# Side-chain swaps in a nanobody against an actinomycete response regulator

The target, a response regulator from Actinomycetes, possibly one domain only: MSLRIVVAEDSVLMRNGIVSLLTRFEHEVIAEVSTAEGLIEAVEADAPDLVITDVRMPPAHSDDGLRAAVKLRARHRQLPVLVLSQYVEQS

The starting binder, a 126-residue nanobody (VHH): QVQLVESGGGLVQAGDSLRLSCAASGRTFSRYGMGWFRQALGKEREFVAVIFSSGGITYYTDSVKGRFTISRDNAKNTVYLQMNSLKPEDTAVYYCARLGRMYEDDGTITFEFAYWGQGTQVTVSS

Predicted complex (target, then binder):
């Protein structure tokens, strides 16, 4: 079953890796975005089956991807959002 | 496979209006964005307009803003281009195409299109 997917990731290398993996599993990437604002715009333009977003994206360095995911879930209750984290807290 | 057929072109006078239609084959029309391009004789094909699957989000090239309106009817598998206040520089072959992928990099948006129609000629005389 082919899903229509929006990928939000500001790292070109990571984004290309995600897109390559999804394509290998015969899914369709309908948008590649690098900002939280771009993610919301892409989802509002063409409703995907799935969103994959990084936790940390511009314009802030903290959790803008996560905040975008919460905002999308509030307006698109049935839209699955997969949130990726690449950092581990060190103390 | 997707087939796109444009219609509605013709010869008109400057200031006239035309409405172009693009009929799409296939069962998934409503899930894809659609766009219009044009190519004048001896020129590169240029973007005119895009409408996303929602039907509420559109983009236009600057030279047609306020004069052209893109729309779609998902029940008829058809996308339209309403062209008002036509000018001689609008003379071109007009193509419809299906949106493949949207890219956004730090606010800059670009579109990748696939599956092109054969085109319809629009000629605007002065």
């Amino acid at each position: 079953m082919s899903l229509r997917i929006v990928v939000a990731e500001d790292s070109v290398l990571m984004r290309n890796g995600i897109v390559s993996l999804l394509t290998r599993f015969e899914h369709e990437v309908i948008a590649e975005v690098s900002t939280a604002e771009g993610l919301i715009e892409a989802v509002e333009a063409d409703a995907p089956d799935l969103v994959i977003t990084d936790v940390r994206m511009p314009p802030a360095h903290s959790d803008d991807g996560l905040r975008a995911a919460v905002k999308l879930r509030a307006r698109h209750r049935q839209l699955p959002v997969l949130v990726l984290s690449q950092y581990v807290e060190q103390s | 496979q997707v087939q796109l057929v444009e219609s509605g072109g013709g010869l008109v006078q400057a200031g006239d209006s035309l409405r172009l239609s693009c009929a799409a084959s296939g069962r998934t029309f409503s899930r894809y964005g659609m766009g219009w391009f044009r190519q004048a004789l001896g020129k590169e094909r240029e973007f005119v307009a895009v409408i996303f699957s929602s039907g509420g989000i559109t983009y236009y090239t600057d030279s047609v803003k306020g004069r052209f309106t893109i729309s779609r009817d998902n029940a008829k598998n058809t996308v339209y281009l309403q062209m008002n206040s036509l000018k001689p520089e609008d003379t071109a072959v007009y193509y419809c195409a299906r949106l493949g992928r949207m890219y956004e990099d730090d606010g800059t948006i670009t579109f990748e299109f696939a599956y092109w129609g054969q085109g319809t000629q629009v000629t605007v005389s002065s």

The site comprises the target's strand around A31–V33, a helix spanning G38–A45, the flanking loops and the strand residue R4. It mixes acidic side chains with small nonpolar ones. Initially, the binder's CDR1 lies by R4, E28 and D49, CDR2 by E41, A45 and D46, and CDR3 along V29–T35.

All structures and binding effects are computed, and none has been tested experimentally. Numbering is sequential along each chain rather than by an antibody scheme. Each step applies swaps to the incumbent, the best design so far.

## Step 1: G33Y/F52S

Binder G33 grazes target D46, and binder F52 rests against A45 and D46. When binding is modeled for this variant, the result is a large loss relative to the incumbent. No reliable binding mode emerges. Tyrosine may crowd position 33, or serine may leave a gap at 52.

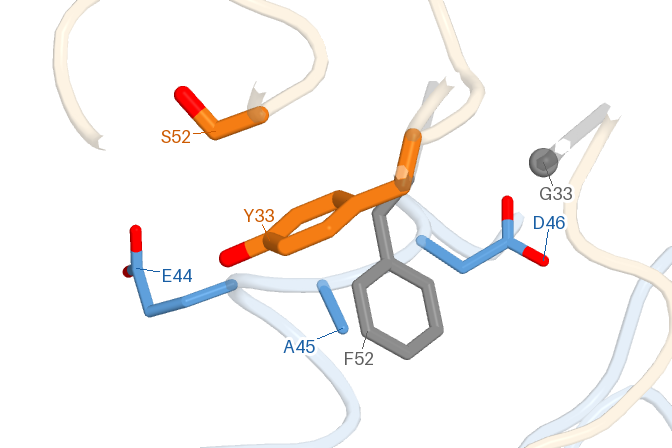
G33Y/F52S near target E44, A45 and D46, with old side chains gray, new ones orange and target residues blue. Only one of the repeated predictions is pictured each time, with dashes for its possible hydrogen bonds; a bond that most other predictions lack is treated as absent in the text.

## Step 2: S53M/R101K

Binder S53 hydrogen-bonds to target D46. Binder R101 lies along V29, I30 and E32, hydrogen-bonding to the V29 backbone and forming a salt bridge with E32. Carrying both swaps, the binder is predicted to be weaker. M53 merely touches D46, and K101 keeps the salt bridge but not the V29 bond. Binder R31 also loses its salt bridge to D49. Any of these losses could contribute.

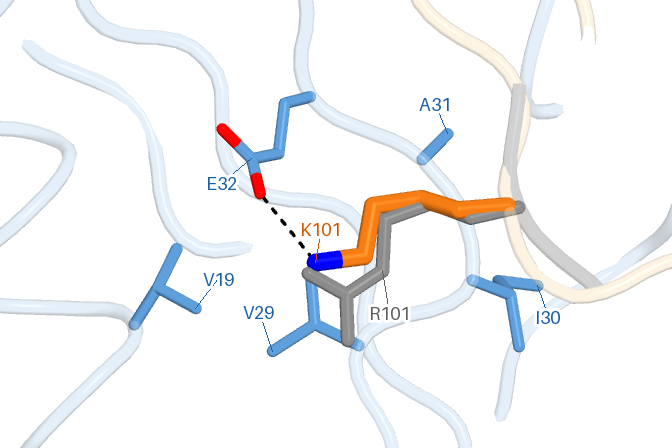
R101K beside target V19 and V29–E32.

## Step 3: M102F

Binder M102 makes backbone hydrogen bonds with target I30 and E32 and touches A42. Were the binder to take on M102F, the expected result would be a loss of binding. The ring keeps these contacts and adds A31, V33, E41 and A45. The contacts do not explain the loss, and more of them evidently need not mean a better design.

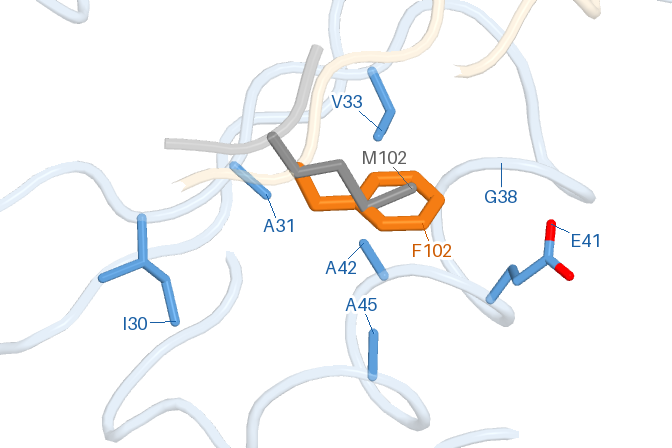
M102F among target A31, V33, E41, A42 and A45.

## Step 4: E104D

Binder E104 pairs its backbone with target E32 and S34, hydrogen-bonds further to S34 and T35, and touches V33, T35 and G38. Modeled binding for E104D falls below the incumbent's. D104 retains all these contacts, while binder F52 newly touches E41 and M102 touches G38. The shorter acid may bond with poorer geometry, though the contacts show no clear cause.

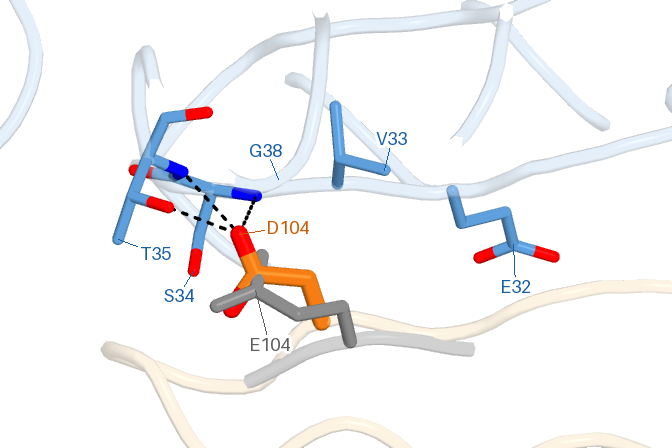
E104D beside target E32–T35 and G38.

## Step 5: R101S

Binder R101 spans target V29, I30 and E32. With serine there, the binder is predicted to be weaker than the incumbent. S101 only brushes I30, although binder F52 gains contact with E41. Serine probably lacks the reach and charge to replace arginine's hydrogen bond and salt bridge.

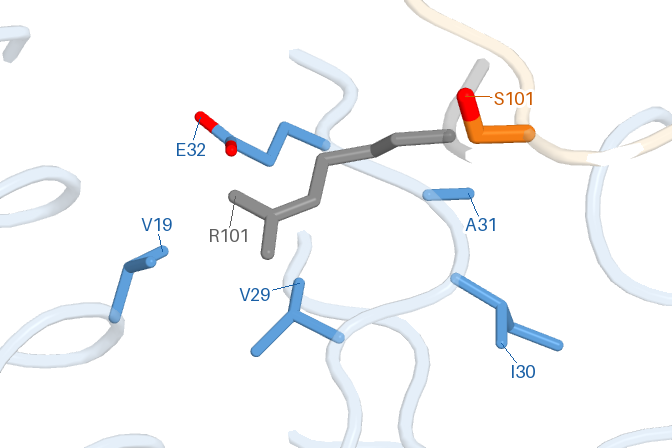
R101S beside target V19 and V29–E32.

## Step 6: Y32K/M102P

Binder Y32 touches and hydrogen-bonds to target E28, while M102 pairs its backbone with I30 and E32. Adopting both swaps would bring a large predicted loss of binding. The complex cannot be modeled with confidence. Proline has no backbone NH and could break the pairing, but Y32K may share responsibility.

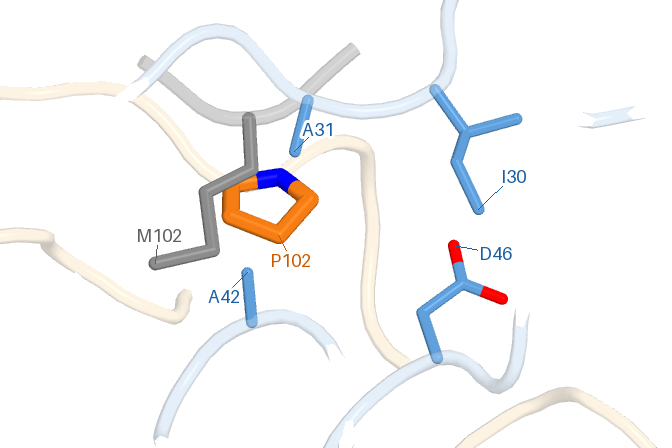
M102P near target I30, A31, A42 and D46.

## Step 7: F52Y/M102F

Binder F52 contacts target A45 and D46, and M102 contacts I30, E32 and A42. For this pair, the computed result is a gain in binding, and the variant becomes the incumbent. Y52 hydrogen-bonds to E41 and lies against E41, E44 and A45. F102 makes the same contacts as in step 3.

Since M102F alone does worse, F52Y makes the difference on that background, plausibly by offering a hydroxyl to the E41 carboxylate. F52Y is not tested alone, so whether it needs F102 is unknown.

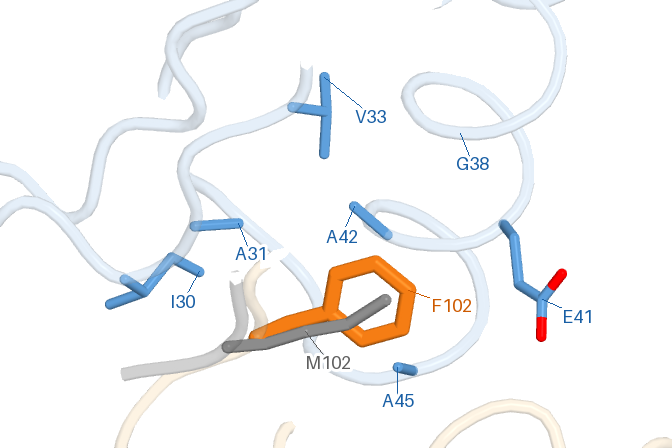
M102F among target I30, A31, V33, G38, E41, A42 and A45.

## Step 8: G33H/R101L

Binder G33 now hydrogen-bonds through its backbone to target A45 and D46. R101 touches V29 and I30, bonds to the V29 backbone and forms a salt bridge with E32. Carrying G33H/R101L, the binder is expected to be far weaker, and its placement is unresolved. Histidine may obstruct the close backbone approach, and leucine cannot make arginine's polar contacts.

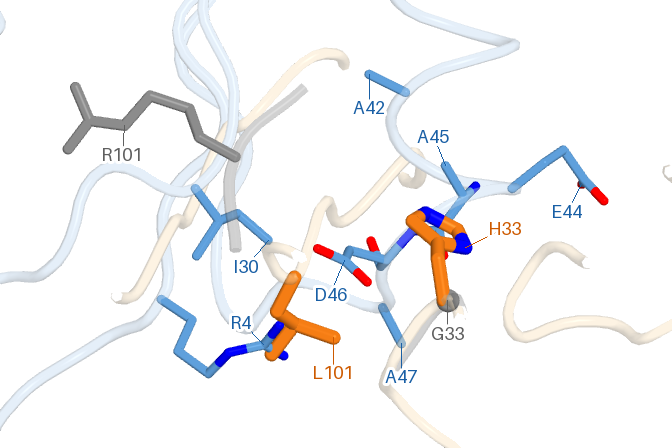
R101L/G33H laid onto the incumbent's pose, near target R4, I30, A42 and E44–A47.

## Step 9: Y52W/F102E

Binder Y52 hydrogen-bonds to target E41, and F102 sits among A31, V33, E41, A42 and A45. These swaps would sharply reduce predicted binding. No dependable complex is obtained. Tryptophan removes the hydroxyl, and glutamate introduces negative charge at a largely nonpolar patch bordered by acids. Either could be responsible.

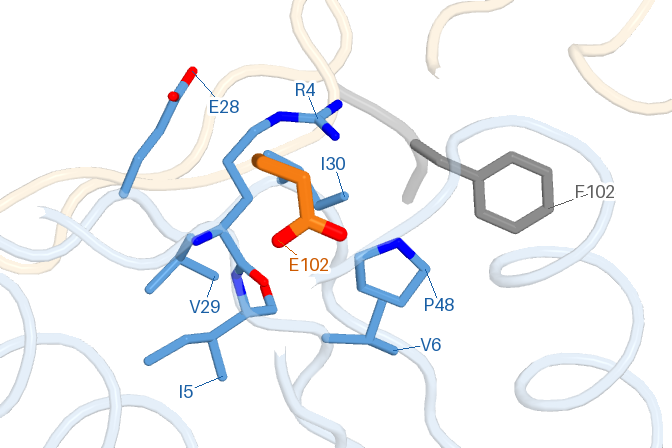
F102E laid onto the incumbent's pose, with target R4–V6, E28–I30 and P48.

## Step 10: Y59R

Binder Y59 hydrogen-bonds to target E41. Binding modeled for Y59R shows a gain over the incumbent, and the swap is carried forward. R59 forms a salt bridge with E41. Adding charge complementarity at this helical glutamate is the likely benefit.

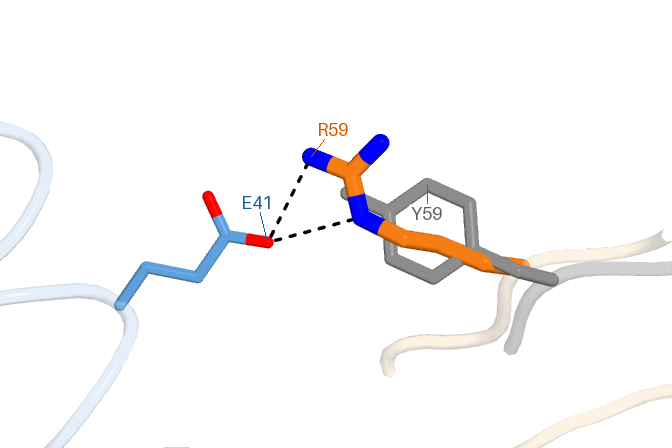
Y59R beside target E41.

## Step 11: T110S/A114D

Binder T110 and A114, both in CDR3, make no persistent contact with the target. Carrying T110S/A114D, the binder is predicted to be stronger, and it becomes the incumbent. Neither new residue engages the target steadily, and binder R31 stops packing against A47. The contacts leave the gain unexplained; an effect on loop shape is possible, but neither swap can be credited individually.

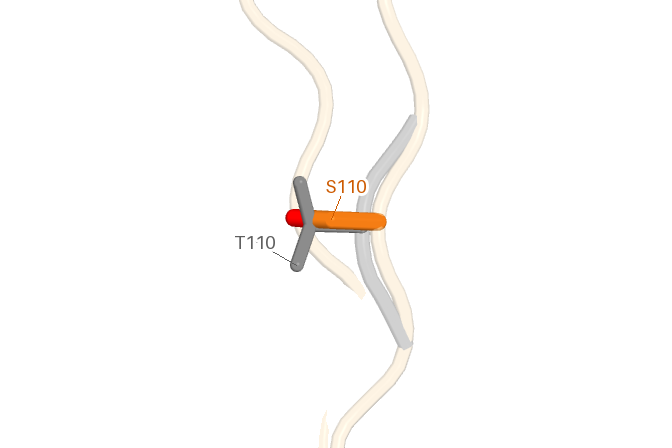
T110S, with no target residue close enough to be drawn.

## Step 12: F102V/D105K

Binder F102 covers the patch between the target's strand and helix, and D105 grazes S34. Were the binder to take on both swaps, the predicted loss would be large. V102 keeps the backbone bonds but packs only against A42, and K105 has no lasting contact. Binder Y103 loses E32, while E104 loses G38 and its backbone pairing with S34. The smaller side chain, the charge reversal or both may loosen CDR3.

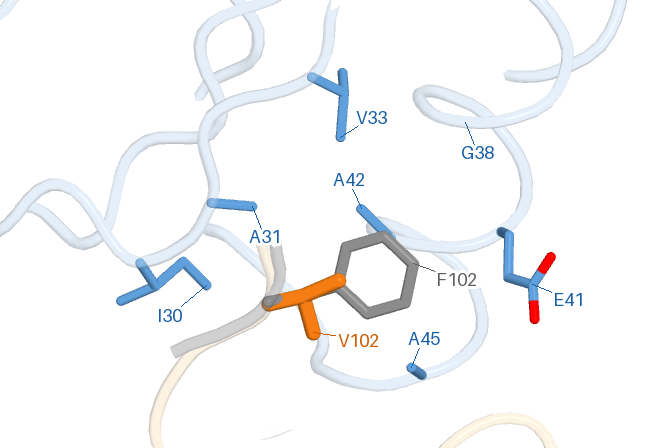
F102V among target A31, V33, E41, A42 and A45.

## Step 13: S53D/I57P

Binder S53 now hydrogen-bonds to the backbone of target E44 and A45, and I57 leans on E44. Computed binding for this variant is far below the incumbent's. D53 keeps the backbone pairing, but its side chain bonds to the A47 backbone instead, and P57 scarcely reaches E44. Binder S54 loses its bonds to E44, although R31 gains one to R4. An acid beside E44 and D46 may be repelled, and proline may distort CDR2.

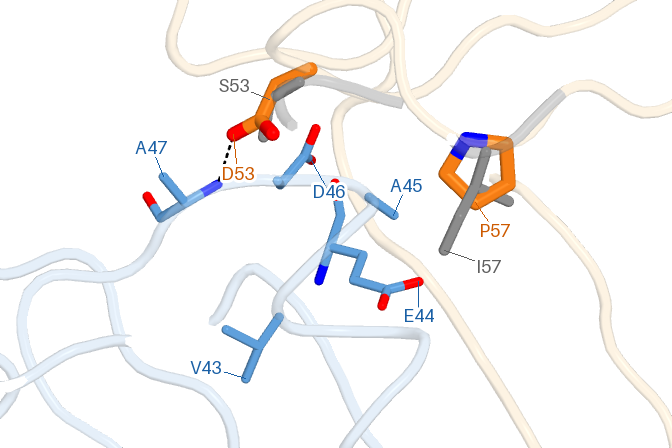
S53D/I57P beside target V43–A47.

## Step 14: R31I/F102W

Binder R31 forms a salt bridge with target D49 and bonds to the A47 backbone, while lying near the like-charged R4. F102 occupies the patch between strand and helix. With both swaps, the binder is predicted to be far weaker.

I31 touches and backbone-bonds to R4 but gives up D49 and A47, and W102 misses A45. Binder G33 loses its bonds to A45 and D46, Y32 moves from R4 to E28, and S54 and I57 gain contact with A45. Lost anchoring or the larger ring may shift the binder, outweighing any relief of repulsion.

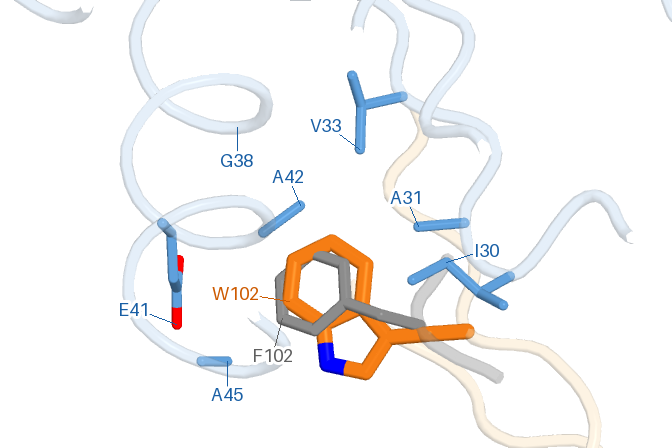
F102W among target A31, V33, E41, A42 and A45.

## Step 15: R59K/D106L

Binder R59 forms a salt bridge with target E41, and D106 bonds through its backbone to S34. Taking on this pair would leave predicted binding about the same, so the incumbent stays. K59 keeps the salt bridge, and L106 keeps the backbone bond while adding contact with target P58. Both swaps appear tolerated, although opposing effects could cancel.

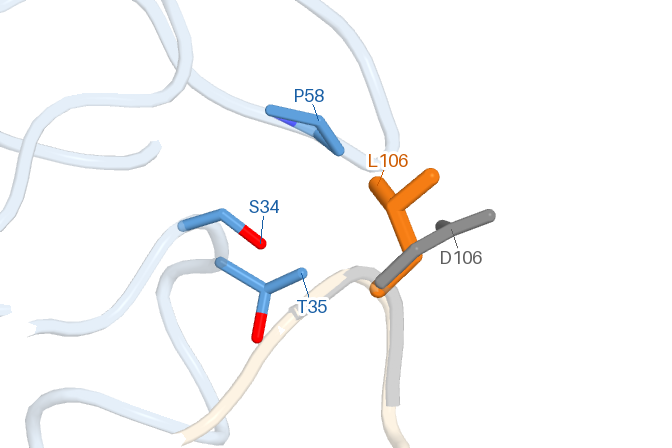
D106L near target S34, T35 and P58.

## Step 16: R101F

Binder R101 now retains only its hydrogen bond to the target's V29 backbone. Modeling R101F gives a large loss of binding, with no credible docking arrangement. The ring cannot donate that bond and may fit poorly. Together with the other swaps here, this suggests that arginine's reach and polar tip matter even without a steady salt bridge.

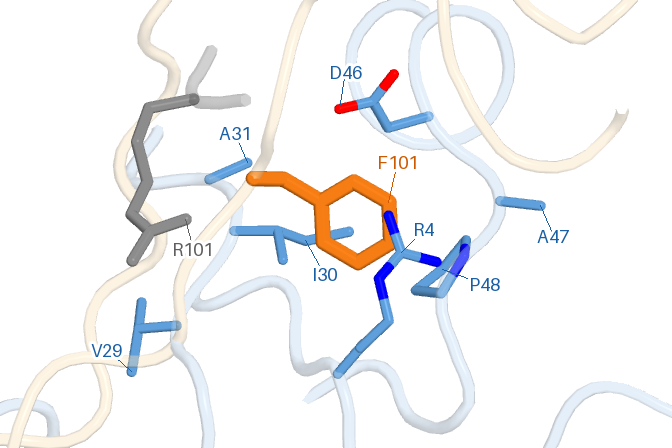
R101F laid onto the incumbent's pose, near target R4, V29–A31 and D46–P48.

## Step 17: R59Y/E104D

Binder R59 pairs with target E41, and E104 bonds along E32, S34 and T35. Carrying both swaps, the binder is expected to be weaker. Y59 reduces the salt bridge to a hydrogen bond, while D104 preserves the glutamate's contacts and adds a backbone bond to S34. Both probably contribute, given steps 4 and 10.

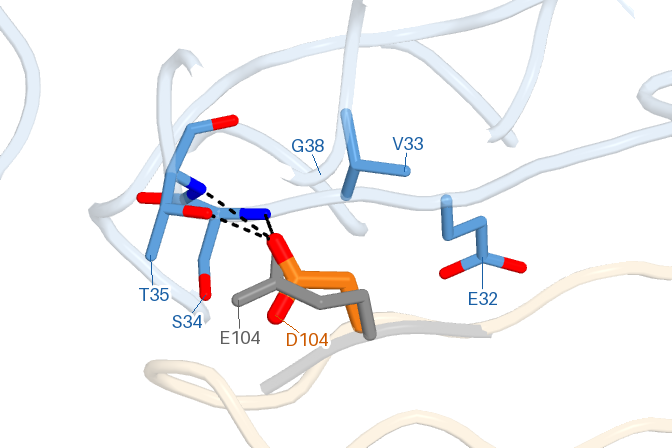
E104D beside target E32–T35 and G38.

## The resulting design

The best design is that of step 11, carrying F52Y/Y59R/M102F/T110S/A114D. It is predicted to bind far better than the starting nanobody, and its interface is modeled with confidence.

Its sequence: QVQLVESGGGLVQAGDSLRLSCAASGRTFSRYGMGWFRQALGKEREFVAVIYSSGGITRYTDSVKGRFTISRDNAKNTVYLQMNSLKPEDTAVYYCARLGRFYEDDGTISFEFDYWGQGTQVTVSS

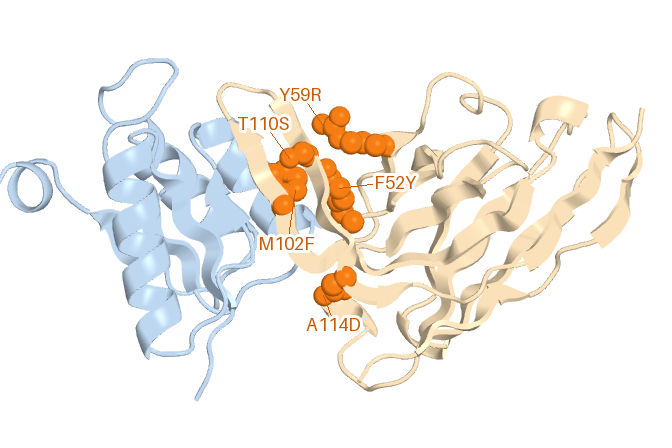
The final complex, with the target pale blue, the binder pale orange and side chains that differ from the start as orange spheres.

## What the target wants from a binder

The predictions favor a CDR3 whose backbone pairs with target I30, E32 and S34 through binder positions 102 and 104. They prefer arginine at 101, reaching the V29 backbone, and glutamate over aspartate at 104. Phenylalanine at 102 covers the patch between strand and helix, but appears in an improved design only alongside Y52.

On the helix, the models favor binder side chains that complement target E41: a tyrosine hydroxyl at 52 and a positive charge at 59, where lysine may serve as well as arginine. Binder G33, S53 and S54 hydrogen-bond along E44–D46, and R31 pairs with D49. S110 and D114 are favored together, for reasons the interface does not reveal.

The clearest swaps to avoid are serine or phenylalanine at 101 and aspartate at 104. Bulk at 33, loss of R31, methionine or aspartate at 53, proline at 57, and proline, glutamate, valine or tryptophan at 102 also accompany predicted losses, though only in paired swaps that leave their individual effects uncertain.